A glutamate sat where the greasy and acidic sides of the site met, touching both helices of the starting binder. It belonged to the target, phosphoribosyl-ATP pyrophosphohydrolase from a prokaryotic dsDNA virus, and the binder was a 68-residue minibinder. No affinity was measured: every structure and outcome here is a computed prediction.

Target: MATREERVAEFHKAGDNGTVTSGGSLSLYVDCFSEELAEFNEAMADYITDPSEESRANLVKEWADAAYTLSALAYFFEIDGEEAFTRVADNNMTKVGADGKVTKREDGKILKPEGYVKANMKGL

Starting binder: SLISIAKRLLYNLRVQLIYRIERYANDDDDDDDDDDDDGDDGSRSARRRKALRQLRRVRRKLARLENQ

Backbone model:
Amino acid sequence: MATREERVAEFHKAGDNGTVTSGGSLSLYVDCFSEELAEFNEAMADYITDPSEESRANLVKEWADAAYTLSALAYFFEIDGEEAFTRVADNNMTKVGADGKVTKREDGKILKPEGYVKANMKGL
Amino acid sequence: SLISIAKRLLYNLRVQLIYRIERYANDDDDDDDDDDDDGDDGSRSARRRKALRQLRRVRRKLARLENQ
């Protein structure tokens, strides 16, 4: 099964869309992402103030469009987006204790355990 | 509250839309795109029209929430 990053890359290759090293238009990628993020923000406001089948469907669509255009930026910058996400996700799980739970501060912020190390993105 | 969260999302969105509309301004002169295909063509005038439509929606929604 192709990953999200692979599906986005396949589409942008088919469109002959440029990248950071092949002279692509960063402003186009940024504008597309910014527009979809704006739509997602509006969809969130709509859903939390008027939950319905329709506002839920729009929330889901705009979430997917925002994620898609974010991965398009990963394609533009030639980021291995799947590996980057995996490293962040795995590193976040190191905050989970042996009991399957995290430790939280009084304000709800998740605390770092002893020996916690940041995710390393060098080479990506 | 949910209403305060929604207002915060819309306030931040309004600021971004006003900024974007100003950055895209081409004197409103010659990019006469008269259909609904504004999101796909990528032109600055099409993006500006989309942002203007969204700003109108956001302003209406804020007005409703501020009366609650």

That glutamate, E42, shared a helical surface with the acidic D31, E35, E39 and D46 and the nonpolar A38, M44, A45 and I48. The binder's first helix laid I5, A6, L9, L10 and L13 along the nonpolar stretch, while its second offered R47, K50, R57 and K61 to the acids. Each variant was built on, and compared with, the best design so far, called the template. All edits were to the binder.

## Variant 1

With R47K, K61N and L65I made, recognition of the target was predicted to deteriorate. In the template's second helix, R47 had formed salt bridges with the target's D31 and E35, K61 had done so with E42 and D46, and L65 had rested on T49. The variant could not be placed reliably. Losing the charge at 61 was a plausible cause, though the edits were not separated. The template stayed.

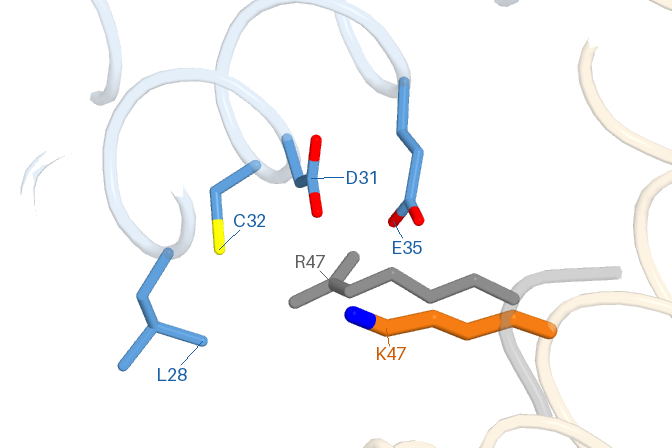
R47K near target L28, D31, C32 and E35, with the old side chain gray, the new one orange and target residues blue. Dashes in these pictures mark polar contacts in a single prediction; the description keeps to bonds found in a majority of the models.

## Variant 2

What L9I did to predicted binding was strengthen it. On the first helix, L9 had lain against the target's M44 and A45, whereas I9 leaned on N41. Isoleucine is as greasy as leucine but branches closer to the backbone, so the gain probably came from shape. This variant became the template.

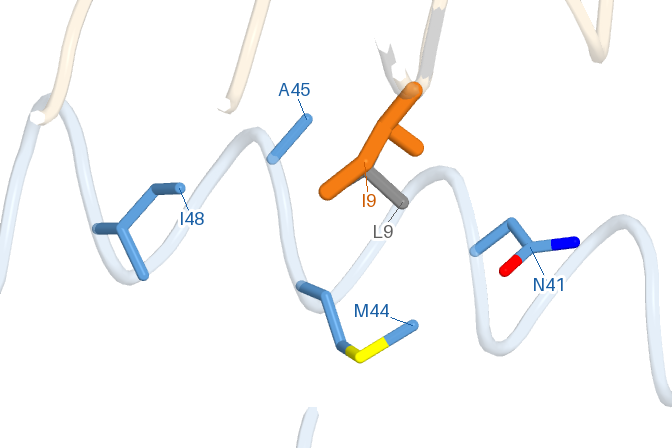
L9I near target N41, M44, A45 and I48.

## Variant 3

R20M left the binder's modelled hold on the target about as it was. The first-helix arginine had touched the target's S34, and methionine lay against E35 instead. The binder's Y24 settled onto target D31, but K50 lost its salt bridge to E35. These shifts may have cancelled out, and a charge at 20 seemed dispensable. The edit was not kept.

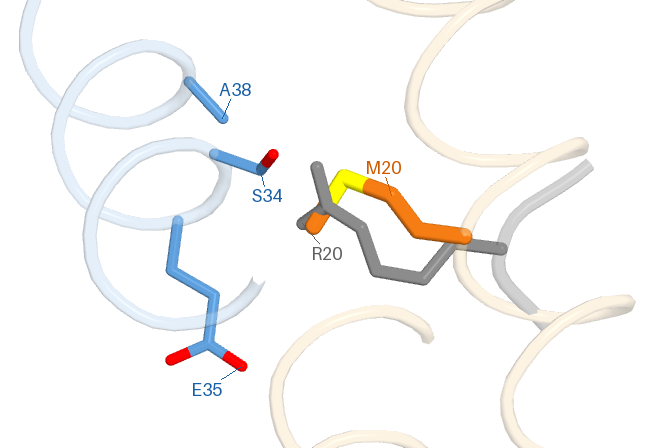
R20M near target S34, E35 and A38.

## Variant 4

When L2H, R47M, K50E and R57L were made, computed recognition declined. L2 had only grazed the target's I48 and T49, but R47, K50 and R57 had between them paired with its D31, E35, E39 and E42. No dependable pose emerged. Removing those positive charges and putting an acid near E35 probably spoiled the electrostatic match. The template was unchanged.

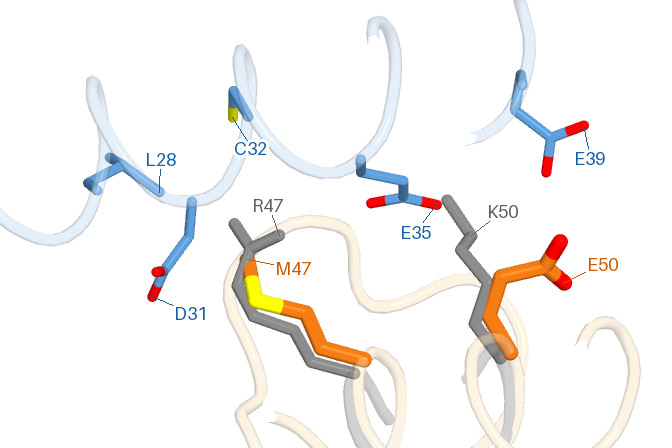
R47M and K50E near target L28, D31, C32, E35 and E39.

## Variant 5

What A6G and R57K did to expected binding was weaken it greatly, and they were dropped. The methyl group of A6 had fitted against the target's A45 and I48, and R57 had bridged E39 and E42. Glycine removes that methyl and destabilizes helices, while lysine keeps the charge but lacks arginine's broad hydrogen-bonding head. Either could have mattered, and the new arrangement was too uncertain to read.

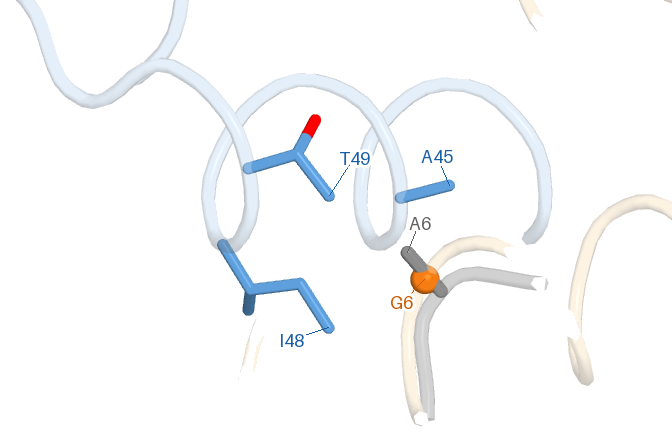
A6G near target A45, I48 and T49.

## Variant 6

D41G and A46G left the predicted hold looser than the template's. Neither the loop residue D41 nor A46 in the second helix had touched the target consistently, and afterward G41 merely brushed its L28. The contacts did not explain the loss, though the glycines may have made the binder floppier. Neither was kept.

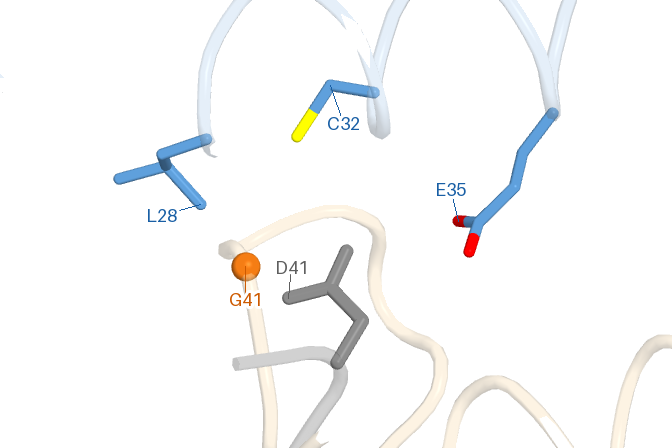
D41G near target L28, C32 and E35.

## Variant 7

With L13F, R20W, K50R and Q54T in place, recognition was expected to deteriorate sharply. L13 had nestled against the target's A38 and E42, and Q54 had hydrogen-bonded to the A38 backbone and to E42. R20 had met S34, and K50 had paired with E35. The variant found no trustworthy position. Aromatic rings might have crowded the first helix's interface, and threonine might have been too short to replace glutamine. The template stood.

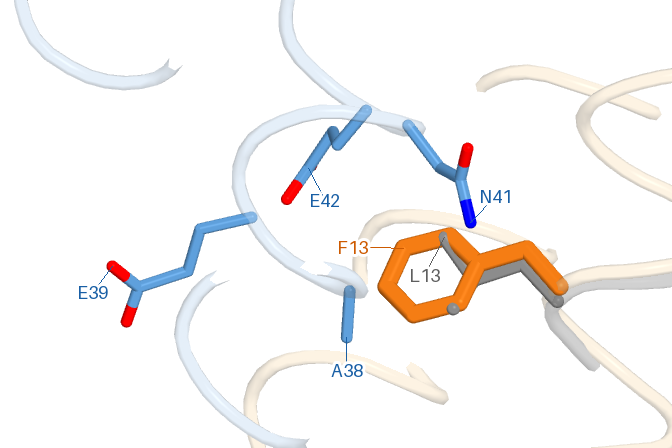
L13F near target A38, E39, N41 and E42.

## Variant 8

What L2P and N26R did to modelled binding was improve it. P2 skimmed the target's I48 and T49 just as leucine had, and position 26 made no lasting contact in either form. Elsewhere, the binder's Y24 came to rest on target D31. Proline is tolerated at the start of a helix, and added positive charge may have suited the acidic site, but neither edit could be credited alone. Both entered the template.

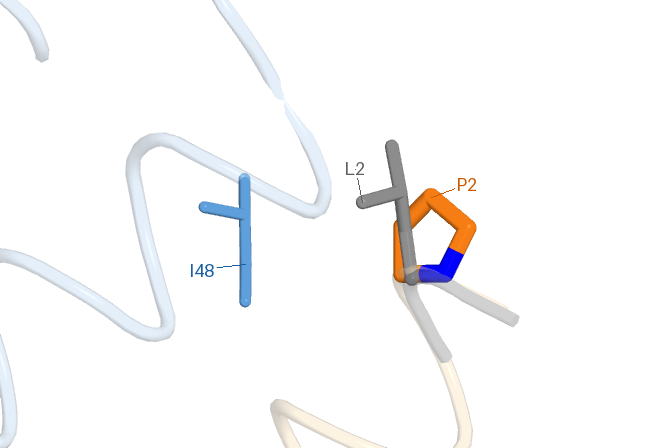
L2P near target I48.

## Variant 9

I5M and K50R left the computed hold tighter, and both were carried forward. M5 lay on the target's I48 as isoleucine had. In this template K50 had scarcely reached E35, whereas R50 formed a salt bridge with it. Arginine's longer reach was a likely contributor, though the edits were tested together. The binder's L65 lost its contact with T49.

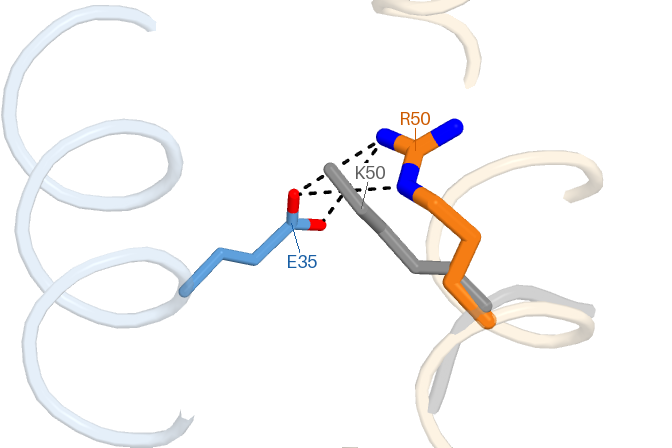
K50R near target E35.

## Variant 10

Once R20L, R47A, Q54E and K61R were made, predicted recognition fell steeply. R20 had hydrogen-bonded to the backbone of the target's S34, R47 had paired with E35, Q54 had engaged A38 and E42, and K61 had bridged E42 and D46. The variant's placement was unresolved. Although K61R preserved charge, R47A removed a salt-bridging group and Q54E set an acid beside E42, where repulsion was likely. The template stayed.

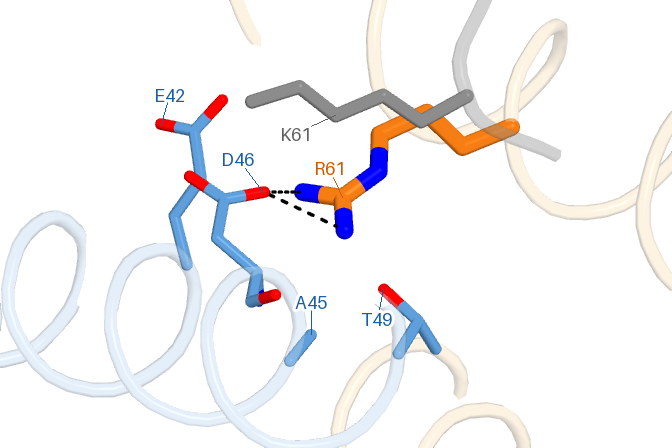
K61R near target E42, A45, D46 and T49.

## Variant 11

What R20K, R50E, R57K and K61L did to computed binding was weaken it severely. Besides R20's bond to the target's S34, the edited residues had supplied salt bridges to E35, E39, E42 and D46. No credible complex was obtained. Reversing the charge at 50 and erasing it at 61 probably hurt, and R57K had now appeared in another losing combination without being tested alone. None was adopted.

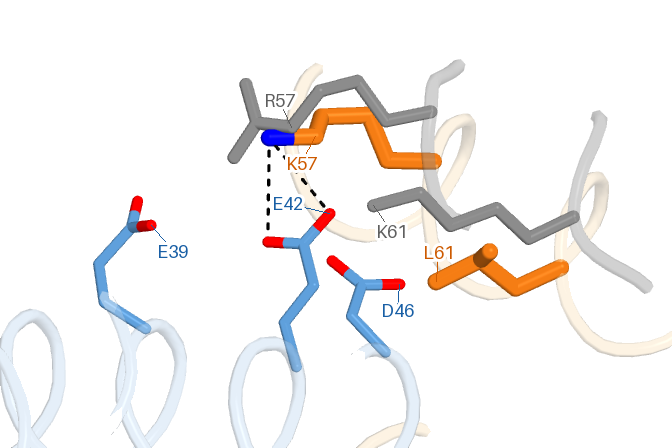
R57K and K61L near target E39, E42 and D46.

## Variant 12

D38E and N67A left the expected hold essentially where the template had it. Neither the binder's loop position 38 nor position 67, near the end of its second helix, engaged the target before or after. R20 stopped packing against the target's S34, with little apparent consequence. The template was retained.

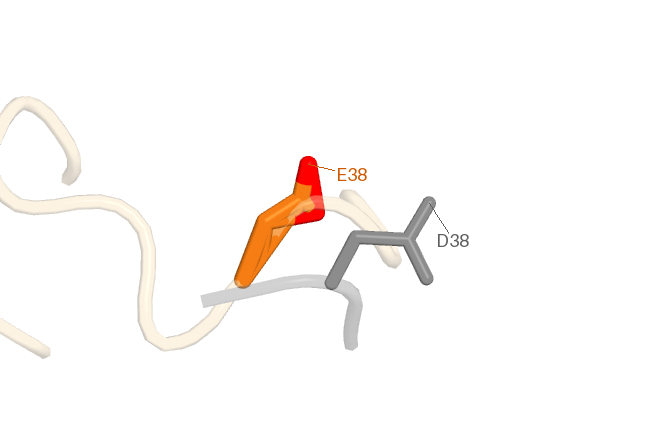
D38E, with no target residue close enough to be drawn.

## Variant 13

With R20M, D27L, D32P and S43V made, recognition was predicted to improve. M20 gave up arginine's hydrogen bond to the target's S34 backbone but lay across S34 and E35, and the binder's Y24 gained a hydrogen bond to E35. Positions 27, 32 and 43 stayed clear of the interface. Since R20M alone had been neutral earlier, the gain probably depended on its new context, perhaps the removal of aspartates from a binder facing an acidic site. This became the template.

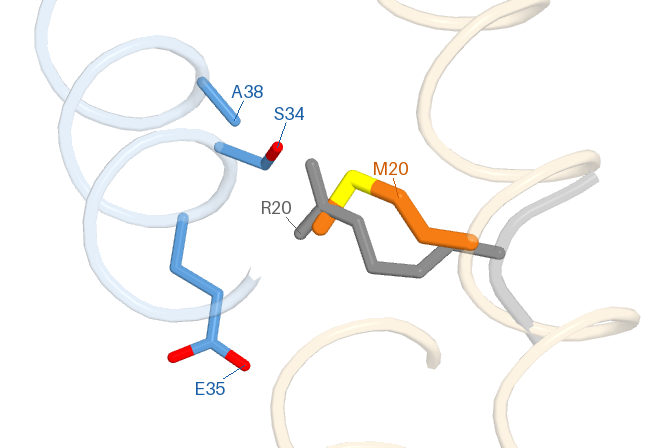
R20M near target S34, E35 and A38.

## Variant 14

What R8H, D31P and R44Y did to predicted binding was strengthen it, and all were kept. The binder's positions 8 and 31 made no regular contact either way. At the start of the second helix, however, Y44 hydrogen-bonded to the target's D31, where arginine had found no steady partner.

The binder's R23 also bonded to target S27, Y24 settled on E35 and L65 returned to T49, while R47 stopped packing against target D31. The tyrosine may have helped anchor this end of the site, though it was not tested alone.

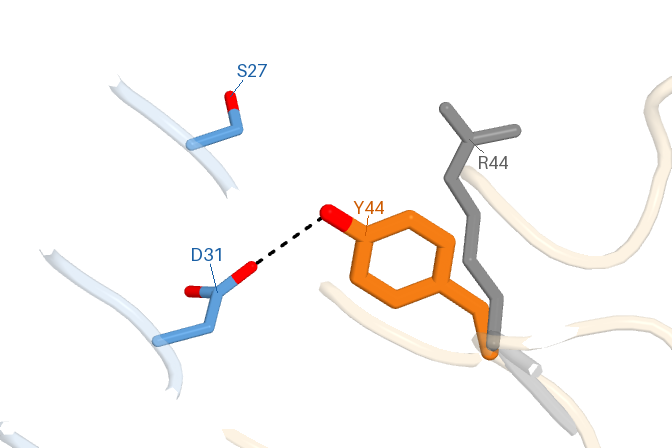
R44Y near target S27 and D31.

## Variant 15

R50S, Q54M, R57V and L65N left the modelled hold far looser. S50 no longer reached the target's E35, V57 only grazed E42 where arginine had bridged E39 and E42, and N65 lost T49. M54 lay against A38 and E39 but lacked glutamine's hydrogen bonds, and the binder's M5 slipped off I48.

New contacts from Q16 to target A38 and from R47 to target D31 evidently did not compensate. Packing appeared a poor substitute for polar pairing along the second helix. The template stayed.

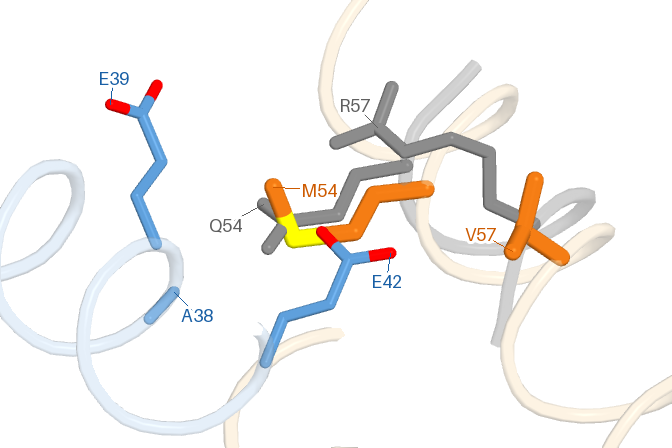
Q54M and R57V near target A38, E39 and E42.

## Variant 16

When Q16M, L17I, Y24F and K61E were made, computed recognition deteriorated greatly. Q16 had hydrogen-bonded to the target's S34 backbone, L17 had brushed A38, and Y24 had lain on D31 and E35 while bonding to the latter. The variant had no reliable pose. Phenylalanine lacked the hydroxyl for that bond, and K61E put a negative charge where lysine had paired with E42 and D46, a likely source of repulsion. The edits were discarded.

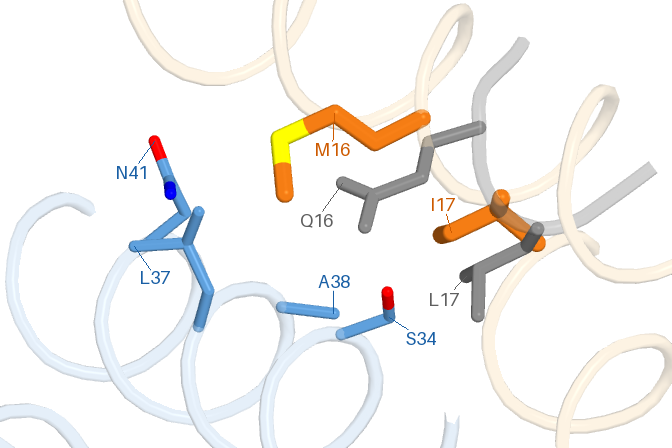
Q16M and L17I near target S34, L37, A38 and N41.

## Variant 17

What P2I, I9T, L10Q and L17M did to expected binding was weaken it sharply. P2 and L17 had been marginal contacts, but I9 had pressed on the target's N41 and L10 on A45. How the variant sat remained uncertain. Polar side chains at 9 and 10 probably eroded the first helix's greasy face. The template stood.

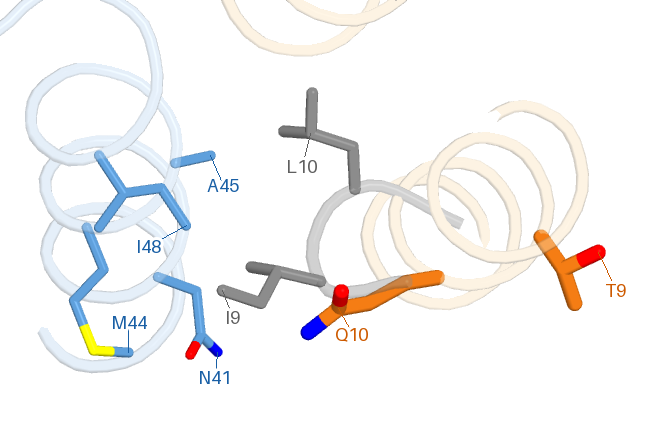
L10Q and I9T near target N41, M44, A45 and I48, with the variant laid onto the earlier design's pose.

## Variant 18

P2N, M5L, Q16T and D29G left the predicted hold tighter than the template's. Where proline had just skimmed the target, N2 packed against I48 and hydrogen-bonded to its backbone. L5 kept the I48 contact, and the binder's I9 now reached A45. T16 lost glutamine's bond to S34, and loop position 29 remained out of contact. A better-seated start of the first helix may have outweighed that loss. All the edits were carried forward.

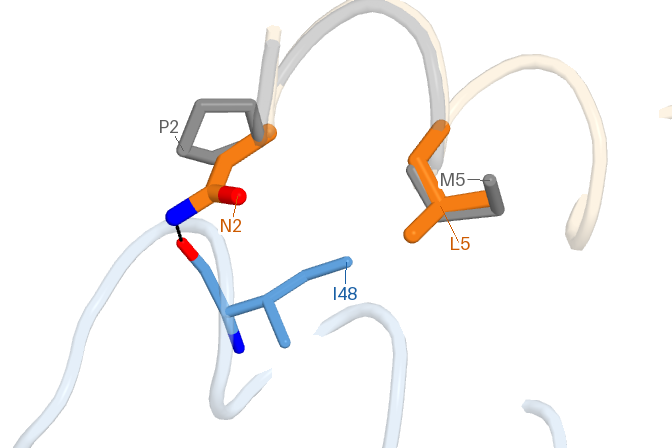
P2N and M5L near target I48.

## What the target wanted

Variant 18 was the best design overall, with a confidently modelled interface and predicted binding far better than the starting binder's.

Final binder: SNISLAKHILYNLRVTLIYMIERYARLDGDPPDDDDDDGDDGVYSARRRRALRQLRRVRRKLARLENQ

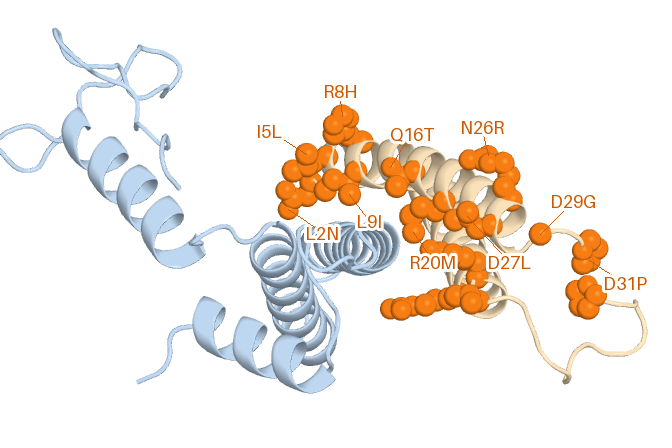
The whole final complex, with the target pale blue, the binder pale orange and side chains that differ from the start as orange spheres.

The predictions favored a nonpolar face on the first helix: L5, A6, I9, L10 and L13 against the target's A38, N41, E42, A45 and I48. Isoleucine at 9 was the only gain isolated by a single edit. N2 bonded to the I48 backbone at one end. At the other, the binder's M20, R23, Y24 and Y44 supplied packing and polar partners for the target's S27, D31 and E35.

On the second helix they favored long basic side chains: R47 for the target's E35, R50 for E35 and E36, R57 for E39 and E42, and K61 for E42 and D46. Among these, neutral Q54 bonded to the A38 backbone and E42, while L65 rested on T49.

Although the evidence came from combined edits, the predictions argued against glycine in the helices, polar residues at 9 and 10, and an aromatic ring at 13. Above all, they disfavored removing the second helix's positive charges or placing acids at 50, 54 or 61, opposite the target's own.